Designing a nanobody against a GCN5-related N-acetyltransferase

The target, a GCN5-related N-acetyltransferase from Bacillota: MLFKPSKSMKVTVLPEQEKQLSSKENIASACLKENVLAYDIYLQDLLIGFVMVRKFDEGSYFLWNYAIDRKYQNQNYGTVALSAFIRFMKDTNNMLEMTTTYIYGNEHAKHIYEKIGFVETDIVDEVDCHEVNMVYDCR

The starting binder, a nanobody (VHH): DVQLVESGGGLVQPGGSLRLSCAASESIIRYSRMAWYRQGPGEQRELVAVIRIDFSTKYADSVKGRFTISRDNAKNMVYLLMSNLRPEDTAVYYCNRNRNAPWGQGTQVTVSS

This is the structural model for those sequences.
């Protein structure tokens, strides 16, 4: 897979999946920040997805937005593309760890992240959020 | 479990500033949301400020623009910089991952003329 620098999310997800993502306006705004890296995901010449990370410490990145276009879902691309992106970040940015968050009860996201090798670190049930935090250790 | 020790409280005049510190016993807190809570006399404990694992922050409306939460993962520290303090900010302040985790003793902040 090929990861090309991007300034916006061009792919379309299912309506129910939009809750896991920032709005397209907020994504475009975030891409202007110096600690944010965003990429279009290509399978050969096909645009299949978008991935955006925030660097929060040396070698430490937060997976902020990750989406596979609805046309290409349910073909294992969600697992394959994220695994390839982790390798890409290790090689090109000396990434030592990637963190992520999913909304509590999202078993699909949980399954993908655990299959790749993310481990749950925290479950937060508060007035401001109900989410699960995870980490992938590259070391 | 992670032990948390709050410090930096004290007596301060209205309009004053304080910086609270939260020391954690283990580096695992870098993978956790951290937050400051407070409990005033006769009140329930309330969420004041949140810092997420990516350093993004949220604040209760009553403190927005006056309080700043920050973290130093290398030192296992979380901070709360409180500015323009008011008498209603008088409370015991606690840091924690979430309300279901064990609580420390807290640090008393008293705003009085």
């Amino acid at each position: 897979m090929l990861f090309k620098p991007s300034k916006s999310m061009k792919v379309t997800v299912l309506p129910e999946q939009e809750k896991q993502l920032s709005s397209k306006e907020n994504i475009a705004s975030a891409c202007l920040k110096e600690n944010v890296l965003a990429y279009d995901i290509y399978l050969q010449d096909l645009l299949i997805g978008f991935v955006m990370v925030r660097k929060f410490d040396e070698g430490s990145y937060f997976l902020w937005n990750y989406a596979i276009d609805r046309k290409y879902q349910n073909q294992n691309y969600g697992t394959v593309a994220l695994s390839a992106f982790i390798r890409f970040m290790k090689d090109t940015n000396n990434m030592l760890e990637m963190t992520t968050t999913y909304i509590y009860g999202n078993e699909h996201a949980k399954h993908i992240y655990e299959k790749i090798g993310f481990v749950e670190t925290d479950i937060v049930d508060e007035v401001d959020c109900h989410e699960v935090n995870m980490v992938y250790d590259c070391r | 479990d992670v032990q948390l020790v709050e410090s930096g409280g004290g007596l301060v005049q209205p309009g004053g500033s304080l910086r609270l510190s939260c020391a954690a016993s283990e580096s695992i807190i870098r993978y956790s949301r951290m937050a400051w809570y407070r409990q005033g006399p006769g009140e329930q404990r309330e969420l004041v400020a949140v810092i997420r694992i990516d350093f993004s922050t949220k604040y209760a409306d009553s403190v927005k623009g006056r309080f700043t939460i920050s973290r130093d993962n290398a030192k296992n520290m979380v901070y709360l910089l409180m500015s323009n303090l008011r008498p209603e900010d008088t409370a015991v302040y606690y840091c924690n991952r979430n309300r279901n985790a064990p609580w420390g003793q807290g640090t008393q902040v008293t705003v009085s003329s």

The site lay mostly on the target's strands. It combined acidic residues (D57, E97, D122, E126, D128, E131) with aromatic and aliphatic ones (F56, F62, V124, V135), several threonines and the basic R54. Numbering is sequential along each chain and follows no antibody scheme. Every structure and binding effect described here came from computation, not measurement.

1. R33->S, in the binder's CDR1, weakened predicted binding. The arginine had rested against target V124 and E126 and formed salt bridges with E126 and D128. Serine is too short and lacks the charge to do the same, a plausible reason, though the variant could not be placed reliably. The starting design stayed.

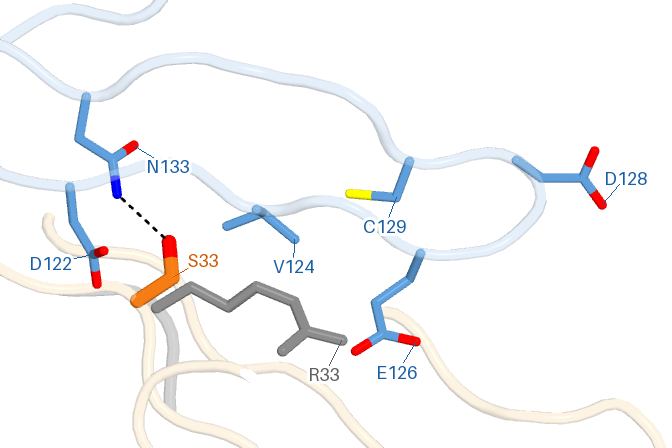
R33->S near target V124, E126 and D128, with the old side chain gray, the new one orange and target residues blue. Each close-up shows one of several predicted models, with close polar atoms joined by dashes; the text goes by what most predictions agree on, which may be fewer bonds.

2. With R52->N in CDR2, predicted binding was weaker than at the start. The arginine had made a salt bridge with target E131, which a neutral amide cannot replace. That loss may have mattered in this background, but no dependable binding geometry emerged. The substitution was not kept.

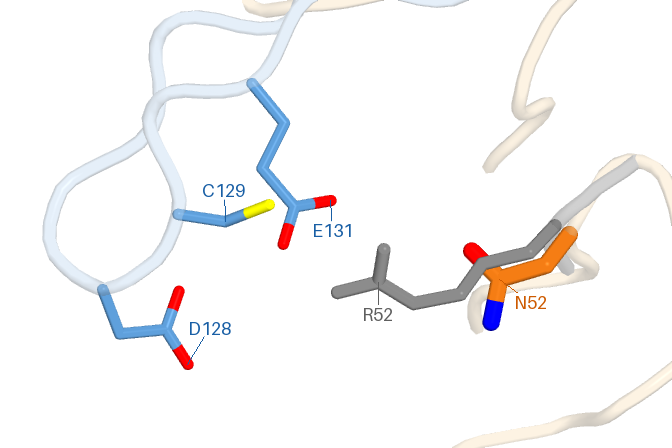
R52->N beside target D128, C129 and E131.

3. R33->K in CDR1 gave weaker predicted binding and was set aside. Lysine keeps the positive charge but lacks the broad guanidinium group that had engaged target E126 and D128. Charge alone apparently did not suffice in the starting design, although the variant's placement was too uncertain to show why.

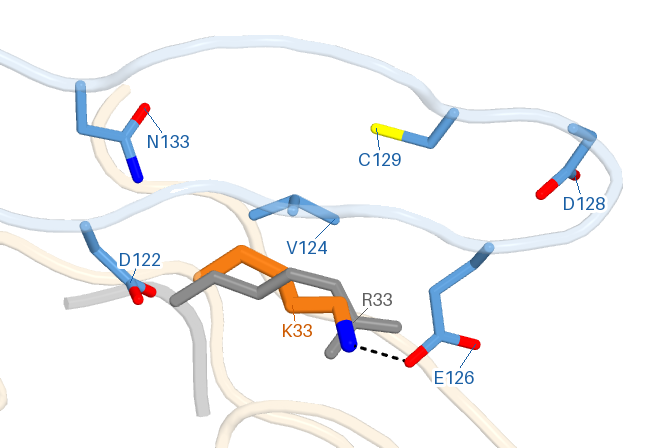
R33->K near target V124, E126 and D128.

4. Combining I53->S in CDR2 with R99->Y in CDR3 weakened predicted binding, so the starting design remained. The isoleucine had lain against target F62, T99 and N133, and the arginine had held target E126 through a salt bridge and a backbone hydrogen bond. The variant, which had no clear position on the target, gave up both nonpolar bulk and a charge, and either could have been responsible.

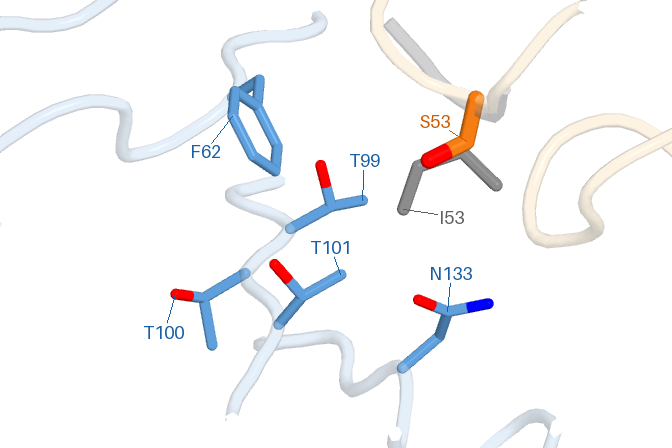
I53->S among target F62, T99 and N133.

5. R52->N and D54->S, both in CDR2, strengthened predicted binding, and this variant became the best design so far. Salt bridges to target E131 and R54 disappeared. Binder N52 had no consistent partner, while S54 still lay against target F62. Since R52->N alone had done worse, the serine made the difference in that background. Perhaps an aspartate close to target E131 was unwelcome once the neighbouring arginine had gone.

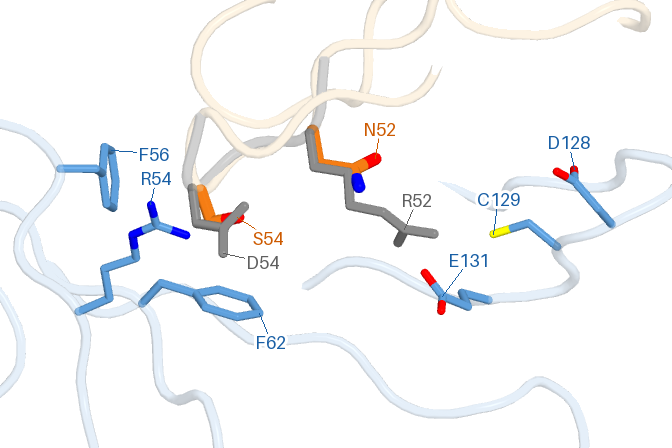
R52->N and D54->S near target R54, F62 and E131.

6. F55->W in CDR2 with R97->K in CDR3 left predicted binding essentially unchanged. Tryptophan met target F56 as phenylalanine had, so the larger ring seemed to add little. The lysine only grazed target D122, where the arginine had had no regular partner, and binder N98 gained contact with target E126. Neither substitution was retained.

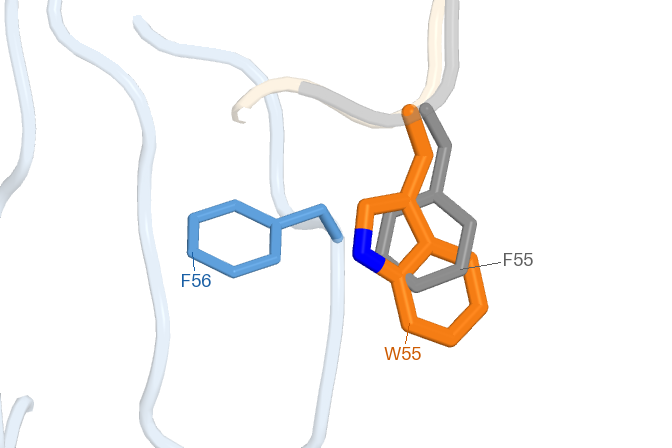
F55->W next to target F56.

7. Predicted binding became much weaker with Y31->N in CDR1. The tyrosine had hydrogen-bonded to target E97 and lain across E97, T121 and V135. Asparagine can form hydrogen bonds but has neither that reach nor a ring to cover the surface, which probably explains why no convincing complex was modelled. The tyrosine stayed.

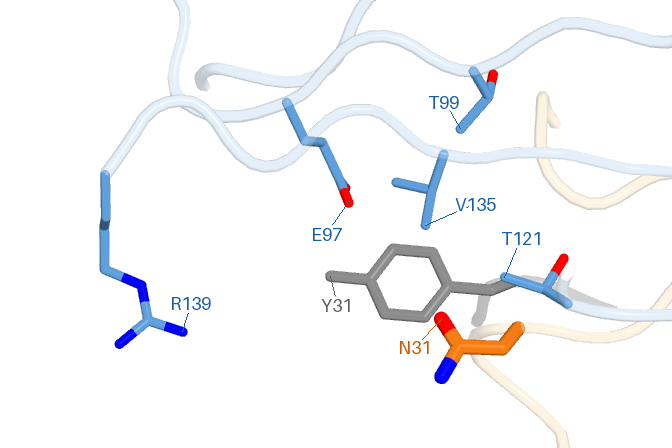
Y31->N near target E97, T121 and V135.

8. R33->K in CDR1 together with I53->L in CDR2 gave stronger predicted binding, and both were carried forward. The binder shifted on the target. Its K33 kept contact with target V124, gave up the arginine's salt bridge to E126 and made a backbone hydrogen bond to D122. The leucine still met target F62 and N133, but not T99. Binder N52 now reached target V124 and E131, and binder F55 moved from target F56 to R54. Lysine alone had hurt the starting design, so its value seemed to depend on the leucine, the earlier CDR2 substitutions or both.

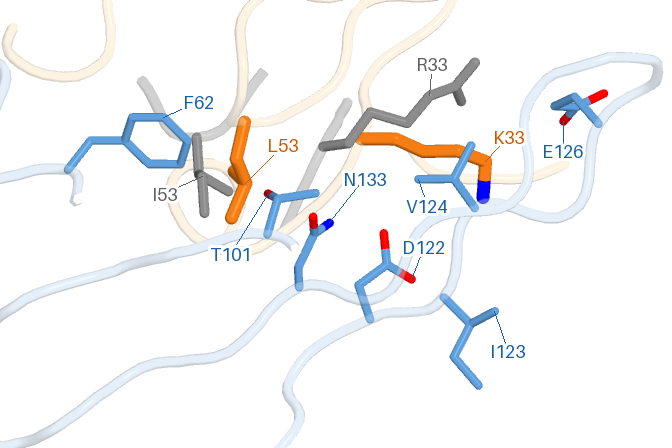
R33->K and I53->L near target F62, D122, V124 and N133.

9. K33->V in CDR1 made predicted binding much weaker and was discarded. Valine kept the backbone hydrogen bond to target D122 and the contact with V124. Elsewhere, binder Y37, L47 and R99 gained contacts with target E126, while binder N52 and A74 lost theirs with target V124 and D57. These exchanges do not readily explain so large a drop, but removing a positive charge beside an acidic strand may have contributed.

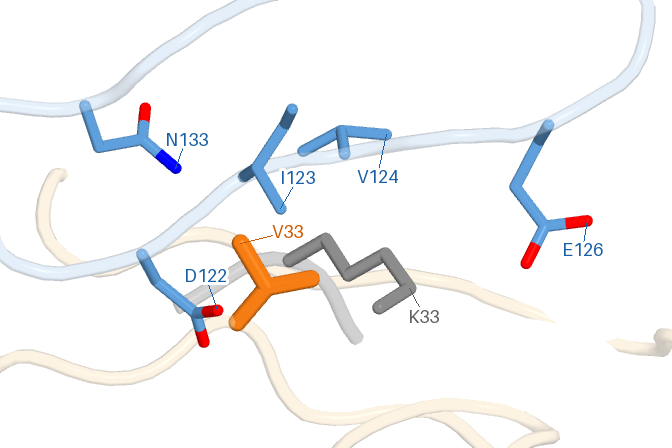
K33->V beside target D122, V124 and E126.

10. For L53->N in CDR2, predicted binding was far weaker, and leucine was retained. It had sat against target F62 and N133. Asparagine is similar in size but polar, and is likely a poor partner for the phenyl ring. The variant had no trustworthy placement against which to check this.

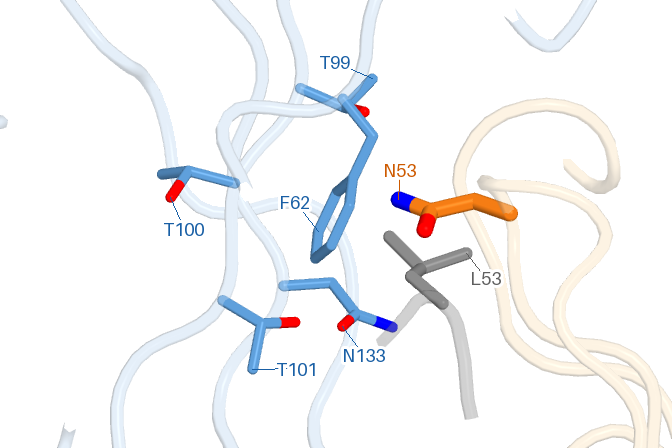
L53->N facing target F62 and N133.

11. S32->Y in CDR1 strengthened predicted binding and joined the best design so far. Both side chains touched target D122, but the ring presumably offered it more surface. Next door, binder K33 gained a salt bridge with target E126, while binder N52 lost contact with target V124. The benefit may therefore have been partly indirect.

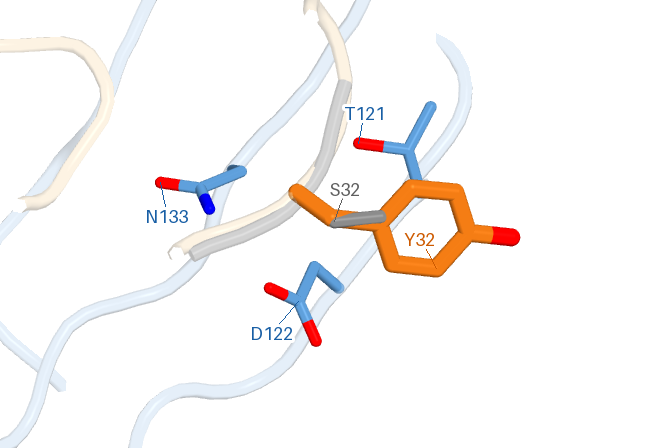
S32->Y near target T121, D122 and N133.

12. The CDR2 pair V50->K and L53->T produced much weaker predicted binding and was dropped. The valine had touched target E126, and the leucine target F62 and N133. Lysine might seem suited to a glutamate, yet no reliable complex emerged. The smaller, more polar threonine may have covered F62 poorly, but the two effects could not be separated.

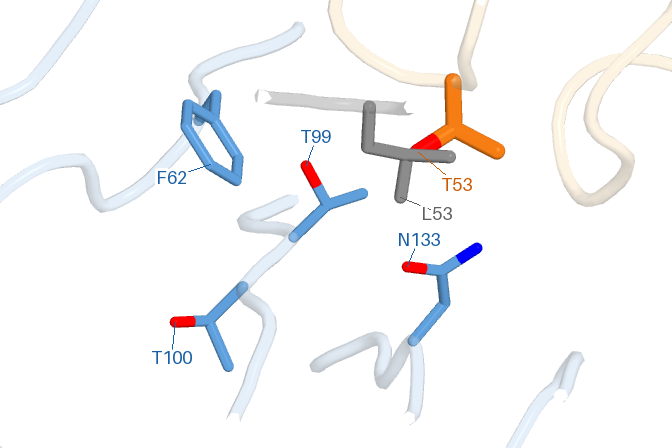
L53->T near target F62, T99 and N133.

13. With R97->N in CDR3, predicted binding grew stronger, giving a new best design so far. Neither side chain contacted the target consistently, so the effect was probably indirect. Binder Y31 gained a backbone hydrogen bond to target N133. Binder K33 moved its salt bridge from target E126 to D122 and hydrogen-bonded to the backbone of I123. Removing the long, charged arginine may have let CDR1 settle differently.

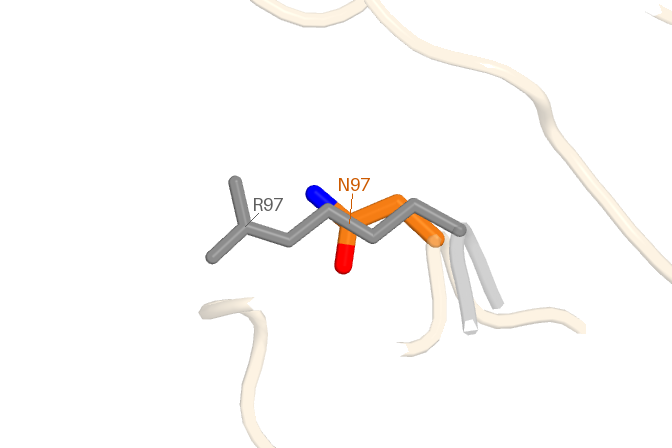
R97->N, with no target residue near enough to be drawn.

14. L53->Y in CDR2 left predicted binding far weaker and was not adopted. The leucine had fitted among target F62, T101 and N133, whereas the variant could not be positioned with confidence. Tyrosine was probably too bulky for that space. Taken with the asparagine result, this suggested a need for a medium-sized nonpolar side chain.

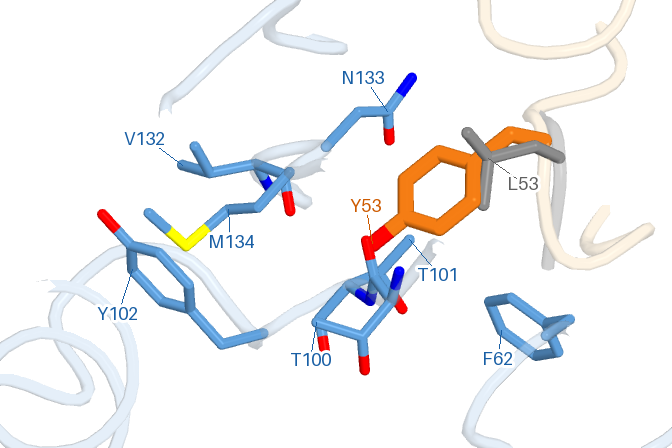
L53->Y near target F62, T101 and N133, with the variant laid onto the earlier design's pose.

15. K33->R in CDR1 and S54->D in CDR2, both returns to starting residues, greatly weakened predicted binding. The binder shifted. Its arginine formed a salt bridge with target D128 but lost the lysine's bonds to D122 and I123. The aspartate touched target F62 and W64 but lacked the serine's hydrogen bonds to target R54 and E131, and may have been repelled by the latter. Binder R30 also lost its hydrogen bond to target S60. Neither substitution could be blamed alone, and neither was kept.

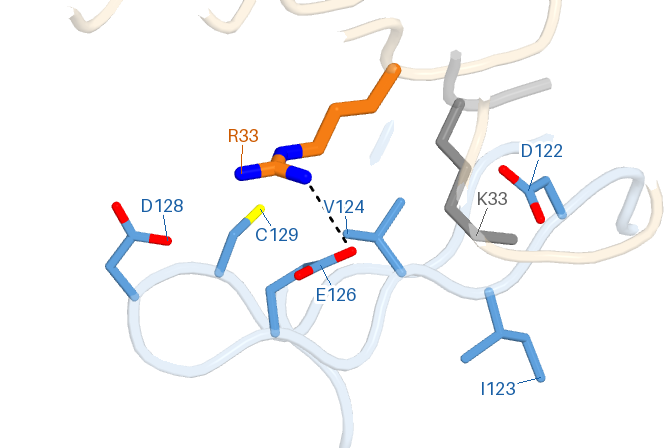
K33->R near target D122, V124, E126 and D128.

16. S54->N with S56->L, both in CDR2, gave much weaker predicted binding, so both serines stayed. The asparagine kept contact with target F62 and a hydrogen bond to E131, but lost the serine's contact with T101 and backbone hydrogen bond to target R54. Binder S56 had touched target C129 and hydrogen-bonded to E131, which leucine merely brushed. Binder Y31 and K33 also lost hydrogen bonds. Either larger side chain may have disturbed a close, polar fit.

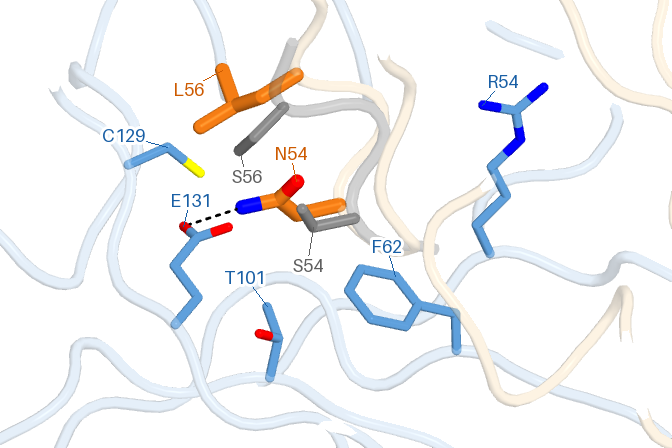
S54->N and S56->L near target R54, F62, C129 and E131.

The best design overall was variant 13, carrying S32->Y, R33->K, R52->N, I53->L, D54->S and R97->N. Its interface was modelled with confidence, and its predicted binding was much stronger than the starting design's.

Its sequence: DVQLVESGGGLVQPGGSLRLSCAASESIIRYYKMAWYRQGPGEQRELVAVINLSFSTKYADSVKGRFTISRDNAKNMVYLLMSNLRPEDTAVYYCNNNRNAPWGQGTQVTVSS

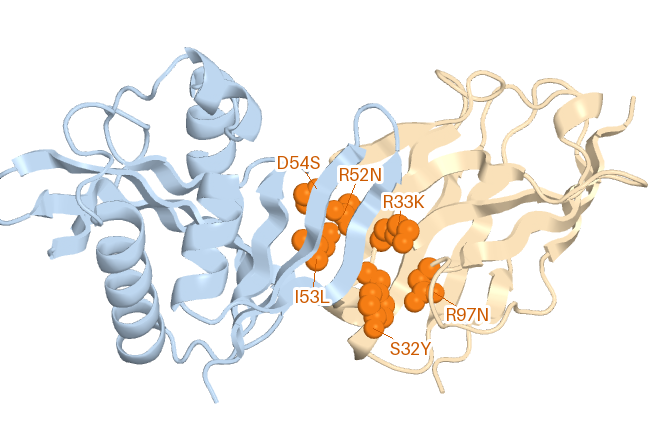
The whole final complex, with the target pale blue, the binder pale orange and side chains that differ from the start as orange spheres.

The predictions favor an interface carried mainly by CDR1 and CDR2. In CDR1, they favor tyrosine at 31 to cover target T121 and V135 and bond to E97, tyrosine at 32 against target D122, and, in the final setting, lysine at 33 to engage D122 and I123. Binder R30 and R99 supplied further salt bridges, to target D57 and E97 and to target D122 respectively, though neither was varied alone.

In CDR2, the predictions favor a medium-sized aliphatic residue at 53, here leucine, against target F62. Around it belong small, neutral hydrogen-bonding residues: binder N52, S54 and S56 all bonded to target E131. They disfavor asparagine at 31, valine at 33, polar or bulky residues at 53, and enlarging 54 and 56 together. Although the site is acidic, extra positive charge was no general remedy, since the best design had three fewer arginines than the start. The substitutions at 33 and 52 lowered predicted binding alone but appeared in improved combinations, so each is best judged alongside its neighbours.